An arginine on one helix of the target, a restriction endonuclease, faces a cluster of acidic side chains on a 94-residue minibinder. Around it lie more arginines, a pair of leucines and several aromatic rings.

Target sequence: MRGTDQQEPGLIAGEVPLSKVMAKLRQDRPVFHSERDLQHSFARVLWELAPTIQSRLEVRQNAPAAVGAEYLDLLCMGPSARTAIEFKYRTATWTGTAGSPPEDYALRSHSATDLARLGFVTDITRLERFGDRPDQNGLALLITNEAGLWMPPKQDNTRDREFRIHEARSLKGQLLWGGGGYERNTRILHGSYALNWQPYSMQDGPRGEFRYLAVFIDPEPTPGLPTQPSVHGSDEHSRKGEPQ

Starting binder: GKMLFKAKEMLEYMEKFIKKKSKKKTDENKTIVKVLKKLKKFLKKNYKDDEIVNVEKLVDKFIKKNQDELLDDDIKEALQRIEELFHDEAKKRN

That arginine is the target's R184, and it meets the binder's third and fourth helices. Every structure and binding outcome here comes from computational prediction, not experiment. Each candidate adds mutations to the current lead, initially the starting binder, and is compared with it.

What does E77→D/R81→A do? On helix 4, binder E77 forms a salt bridge with target R90 and R81 forms one with target D114; both lean on target L115.

Result: Predicted binding is sharply reduced, and the candidate is dropped. No reliable complex emerges, so new contacts cannot be read. Alanine cannot replace arginine's charge or reach, a plausible cause, though neither mutation is tested alone.

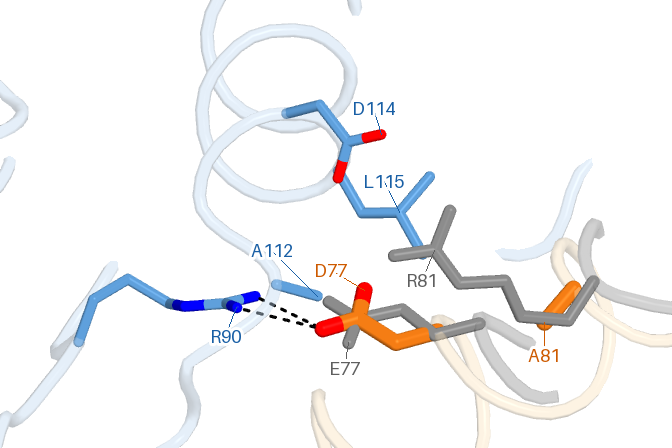
E77→D/R81→A near target R90, D114 and L115, with old side chains gray, new ones orange and target residues blue. Each close-up shows one of several predicted models, with close polar atoms joined by dashes; some don't hold up in repeat predictions, and the text doesn't count them.

How does D74→E/H87→K fare? Binder D74 pairs with target R108, while H87 hydrogen-bonds to the backbone of target G181 and rests against Y182.

Result: Predicted binding is essentially unchanged, and the current lead stays. The new side chains make the same contacts, suggesting that both positions have room for a longer substitute with similar bonding ability.

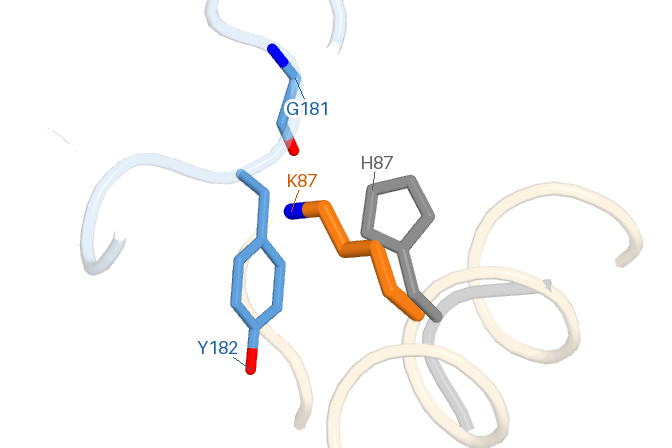
H87→K beside target G181 and Y182.

What about the hydrophobic pair E77→W/H87→L? Binder E77 touches target R90 and L115, and H87 touches target G181 and Y182.

Result: The pair is predicted to weaken binding and is set aside. W77 still meets L115 and L87 still meets Y182, but the R90 salt bridge and G181 hydrogen bond disappear. Packing apparently cannot repay these losses, even with a new hydrogen bond from binder E83 to Y182.

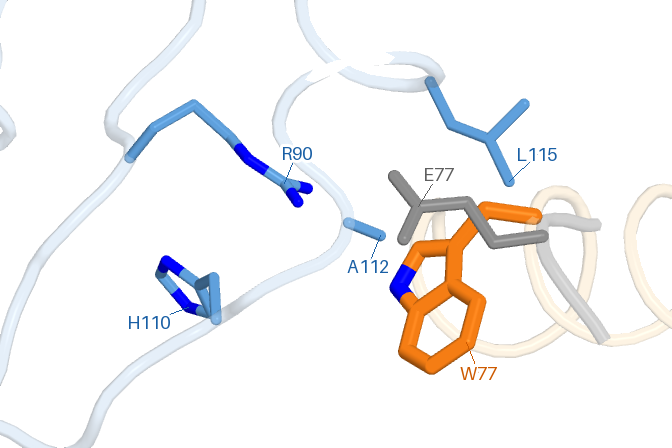
E77→W among target R90, H110, A112 and L115.

What follows from E28→H/E77→D? Binder E28, on helix 2, only grazes target S111 and A112, while E77 bridges to target R90 beside L115.

Result: Predicted binding is improved, and this becomes the current lead. H28 settles against A112, D77 keeps both of glutamate's contacts, and binder Q80 reaches target L118. Either mutation may supply the gain. Since aspartate is accommodated here, R81→A becomes the likelier cause of the first candidate's loss.

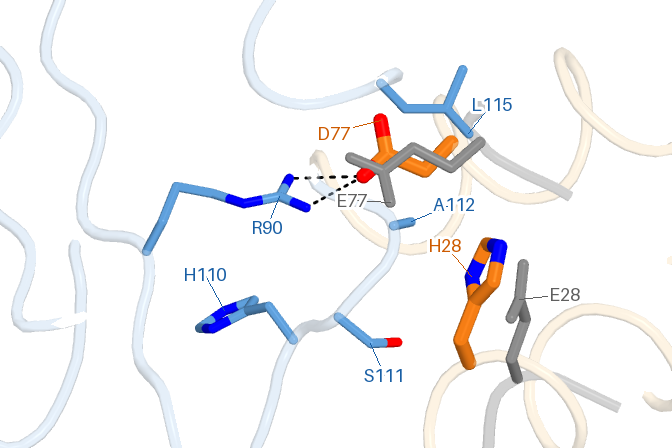
E28→H/E77→D with target R90, S111, A112 and L115.

How does the interface respond to D60→M/E83→Q? Binder D60 on helix 3 and E83 on helix 4 each form a salt bridge with target R184.

Result: The candidate is predicted to bind much more weakly and is discarded. M60 lies against R184, Q83 hardly reaches it, and the binder moves, pulling H28 off target A112. Neutralizing both acids probably removes an anchor that sets the binder's position.

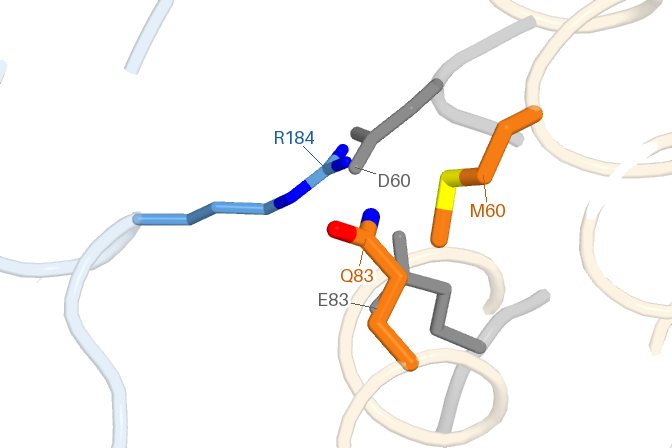
D60→M/E83→Q at target R184, with the binders superimposed.

And E56→S/V59→I, both on helix 3? Binder E56 lies against target R184, which V59 merely brushes.

Result: This is computed to be strongly unfavorable, so the current lead stands. S56 scarcely touches R184, I59 finds no lasting partner, and the repositioned binder loses the salt bridge from its D73 to target K88. Glutamate's length and charge may help seat R184, although isoleucine could share the blame.

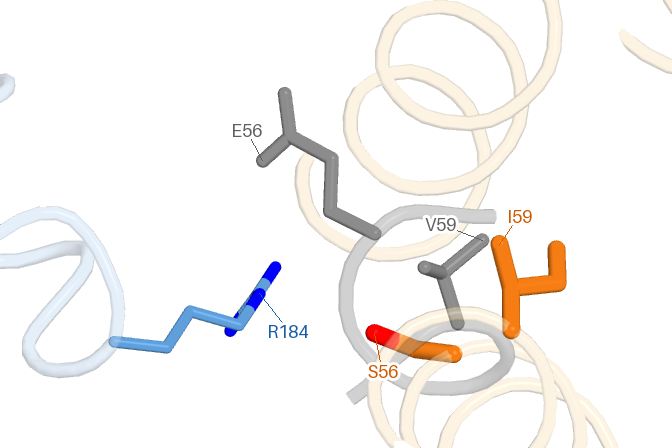
E56→S/V59→I at target R184, with the binders superimposed.

Where does D60→N/I63→S take us? Binder D60 pairs with target R184, and I63 lightly touches target V67.

Result: Predicted binding is reduced, and neither mutation is kept. N60 hydrogen-bonds to R184, while S63 has no stable contact. Asparagine preserves aspartate's shape without its charge, so the weaker attraction may matter, as may the lost hydrophobic side chain near V67.

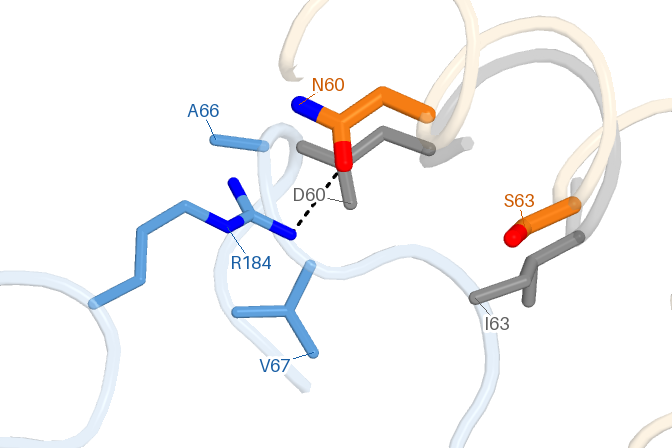
D60→N/I63→S near target A66, V67 and R184.

What is the effect of K64→L/L71→R? On helix 3, binder K64 skims target A65, V67 and G68, while binder L71 rests on target Y71.

Result: The pair is predicted to strengthen binding and joins the current lead. L64 nestles against V67, as does binder I63, and binder Q67 meets target G68. R71 retains the tyrosine contact and adds a salt bridge to target E58. Both plausibly help: leucine suits a nonpolar patch, and arginine can lie along a ring while reaching an acid.

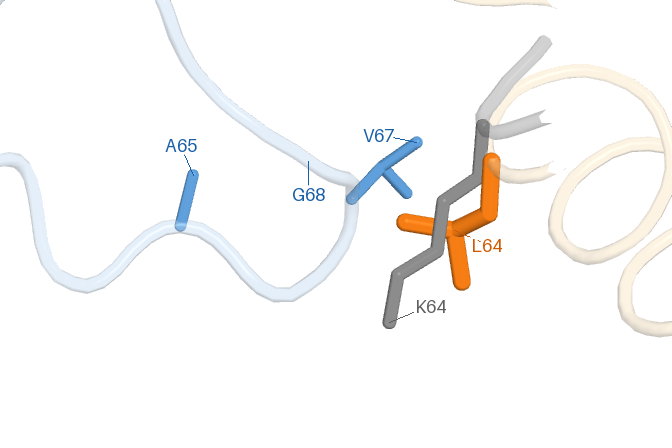
K64→L beside target A65, V67 and G68.

How about N54→D/D88→E? Binder N54, in a strand, has no regular target partner; D88 forms a salt bridge with target R159 and a hydrogen bond with Y182.

Result: Binding is predicted to weaken, and the candidate is dropped. D54 stays out of contact, E88 loses both partners, and binder I63 and L64 leave target V67. The charge at 88 is preserved, so the extra carbon may spoil the geometry, though an indirect effect of D54 remains possible.

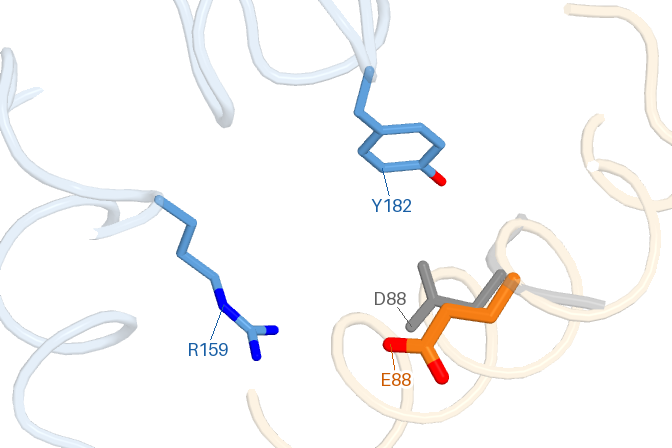
D88→E with target R159 and Y182.

What happens with E56→Q/D88→Y? Binder E56 sits against target R184, and D88 holds target R159 and Y182.

Result: The change is computed to be unfavorable and is not retained. Q56 stays against R184, but the binder shifts and Y88 meets target E242 instead of aspartate's partners. Contact with target V67 is lost again. The two substitutions at 88 together suggest that this spot suits a short acid.

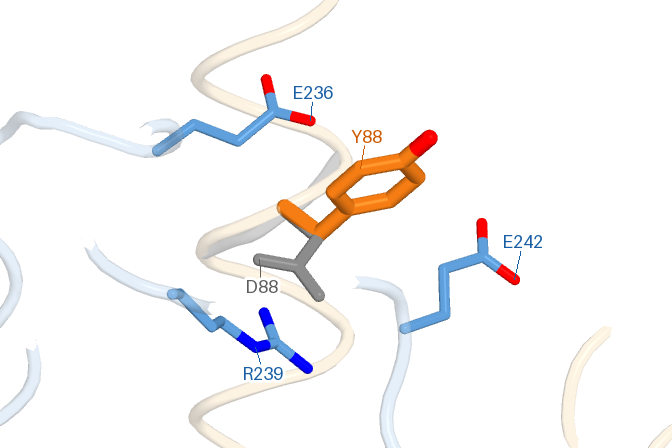
D88→Y near target E236, R239 and E242, with the binders superimposed.

What should we expect of D27→E/E56→K? Binder D27 on helix 2 just brushes target R108 and S109, while E56 contacts target R184.

Result: Predicted binding falls steeply, and the current lead remains. Neither new side chain keeps a stable contact, and binder D60 loses its salt bridge to R184. A positive lysine beside that arginine probably repels it, though the mutations are not separated.

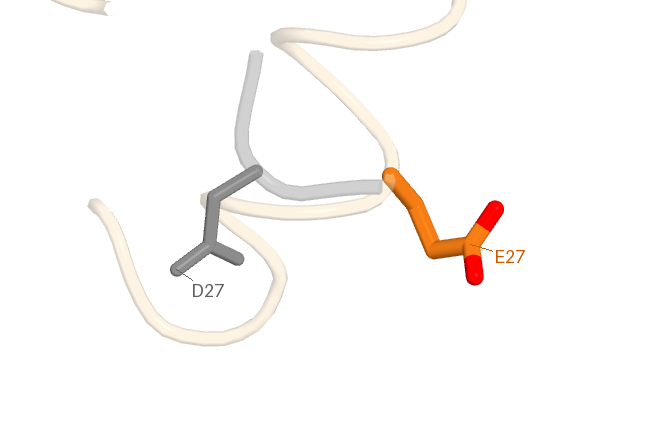
D27→E with the binders superimposed and no target residue near enough to draw.

How does D27→I/K65→A compare? Binder D27 sits at the fringe of target R108 and S109, and K65 has no consistent target contact.

Result: Predicted binding is about the same, so the pair is not adopted. I27 lies along target R108, S109 and H110, with a backbone hydrogen bond to S109, while A65 remains unengaged. Binder D74 loses its salt bridge to R108, so gains and losses may cancel.

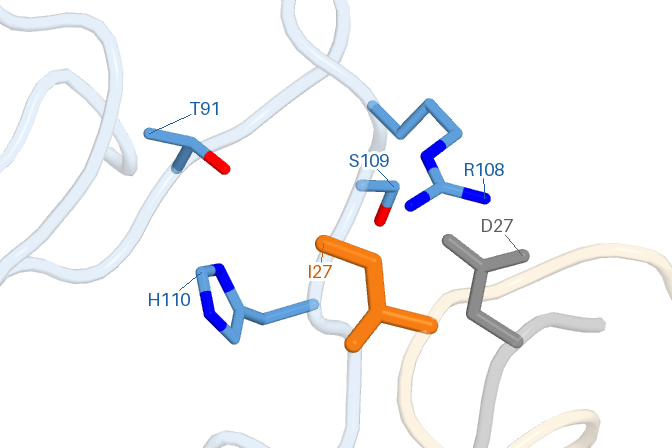
D27→I alongside target R108, S109 and H110.

What comes of D77→Q/R81→K? Binder D77 pairs with target R90 and R81 with target D114, both touching target L115.

Result: This candidate is predicted to bind more weakly and is left behind. Q77 keeps L115 but offers R90 only a hydrogen bond. K81 loses D114 and L115 and sits near the positive target R159. Positive charge alone seems insufficient at 81, where arginine's reach and broad tip may matter.

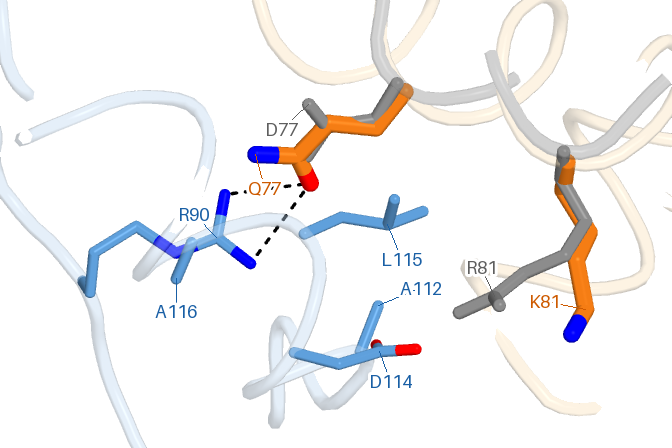
D77→Q/R81→K near target R90, D114 and L115.

What do we get from D60→H/Q80→E? Binder D60 touches target V67 and bridges to R184, while Q80 rests against target L118.

Result: Predicted binding is reduced, and the mutations are dropped. E80 keeps L118, pairs with R184 and hydrogen-bonds to target N185. H60 instead bonds to the backbone of target A66, and binder I63, L64 and Q67 lose their hold on target V67 and G68. An acid on helix 4 apparently does not make up for this disturbance along helix 3.

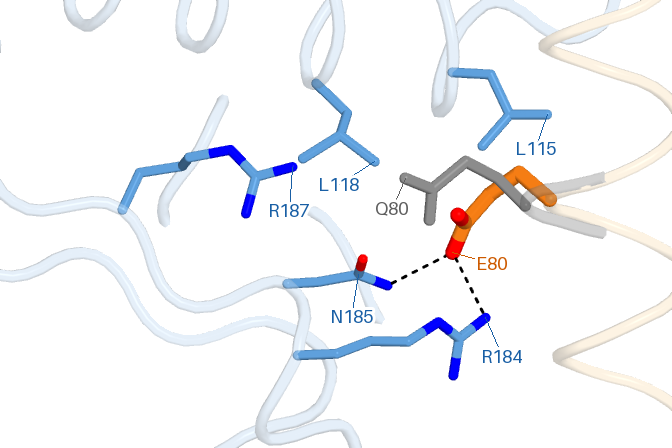
Q80→E among target L118, R184 and N185.

How does Q80→I/E84→M turn out? Binder Q80 touches target L118. Binder E84 bridges to target R159, hydrogen-bonds to W177 and leans on Y182, but also lies near the negative D114.

Result: The candidate is predicted to bind more tightly and becomes the current lead. I80 contacts L118 and target H232, while M84 fits against W177 and Y182. Hydrophobic packing and relief of repulsion from D114 probably outweigh the lost polar bonds, though each mutation's share is unknown.

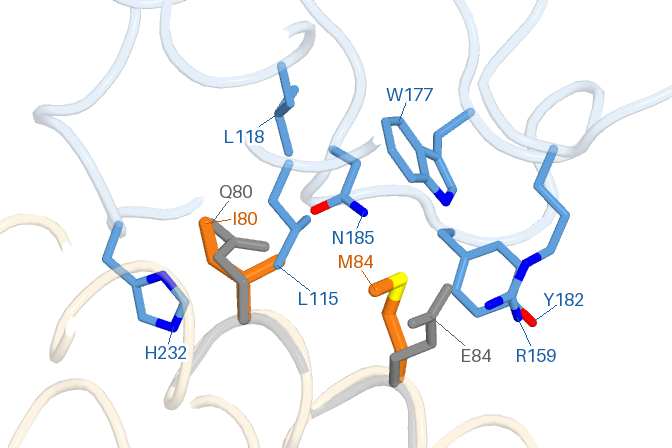
Q80→I/E84→M with target L118, W177, Y182 and H232.

What does D27→I/E56→F bring? In the current lead, binder D27 lies against target R108 in a salt bridge, and E56 still contacts target R184.

Result: The pair is computed to be highly unfavorable and is discarded. No dependable arrangement of the complex is found. The earlier tolerance of I27 points toward F56, but that was before D27 paired with R108.

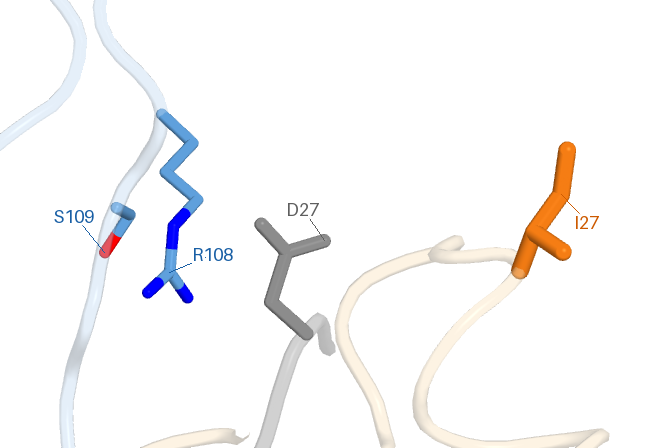
D27→I near target R108 and S109, with the variant overlaid on the earlier design.

And K30→E/E56→F? Binder K30 on helix 2 has no persistent target contact, while E56 lies against target R184.

Result: Predicted binding is greatly reduced, and the current lead holds. Neither new residue engages the target, and the displaced binder loses the contacts of D27 with target R108 and H28 with target A112. The recurring phenylalanine, bulky and uncharged, is the likelier cause.

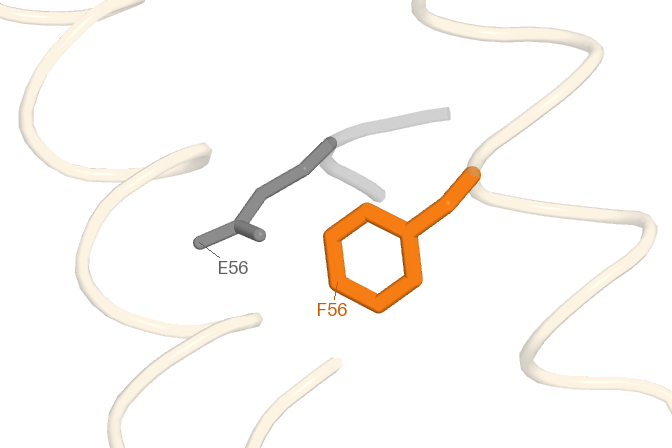
E56→F with the binders superimposed and no target residue close enough to show.

What about E56→F/M84→E? Binder E56 touches target R184, and M84 sits against target W177 and Y182.

Result: This is predicted to weaken binding severely and is not kept. E84 recovers its bonds to target R159 and W177, along with its closeness to D114. F56 finds no partner, the binder moves, and D27 and H28 again lose their contacts. Large losses with different companion mutations strongly suggest that phenylalanine does not suit position 56.

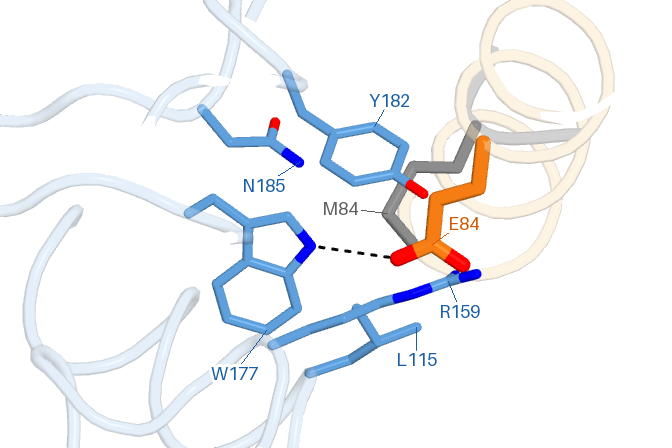
M84→E near target R159, W177 and Y182.

The best design overall carries E28→H/K64→L/L71→R/E77→D/Q80→I/E84→M. It is predicted to bind far more tightly than the starting binder, with a confidently modelled interface.

Final binder: GKMLFKAKEMLEYMEKFIKKKSKKKTDHNKTIVKVLKKLKKFLKKNYKDDEIVNVEKLVDKFILKNQDELRDDDIKDALIRIEMLFHDEAKKRN

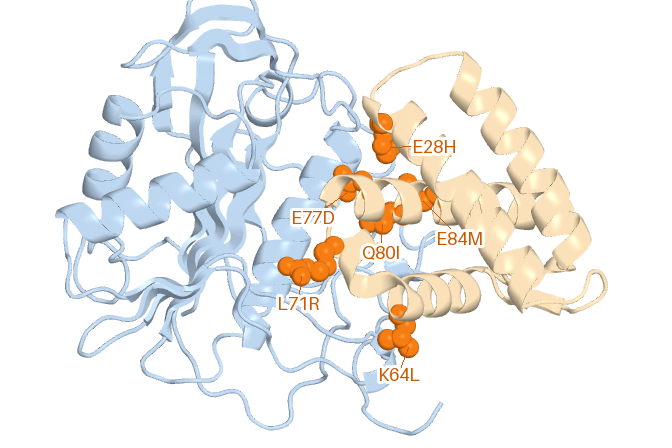
The final complex, with the target pale blue, the binder pale orange and side chains that differ from the start as orange spheres.

What, then, does this target want? The predictions favor acids facing its arginines: binder E56, D60 and E83 around R184, D77 at R90, D88 at R159, and D27 and D74 at R108. They favor binder arginines at 71 and 81, which pair with target E58 and D114 while resting on Y71 and L115.

Amid these charges, they favor hydrophobic side chains: binder I80 against target L118 and H232, and M84 against target W177 and Y182. Binder H28 meets target A112, and position 87 suits a hydrogen-bond donor, histidine or lysine, for the backbone of target G181. Binder L64 arrives in a favorable pair, though its contact with target V67 does not persist in the final model.

Bearing in mind that every mutation comes paired with another, the predictions argue against replacing binder E56, especially with phenylalanine, lysine or serine. They also disfavor neutralizing binder positions 60 or 77, shortening R81, and putting anything larger in place of D88.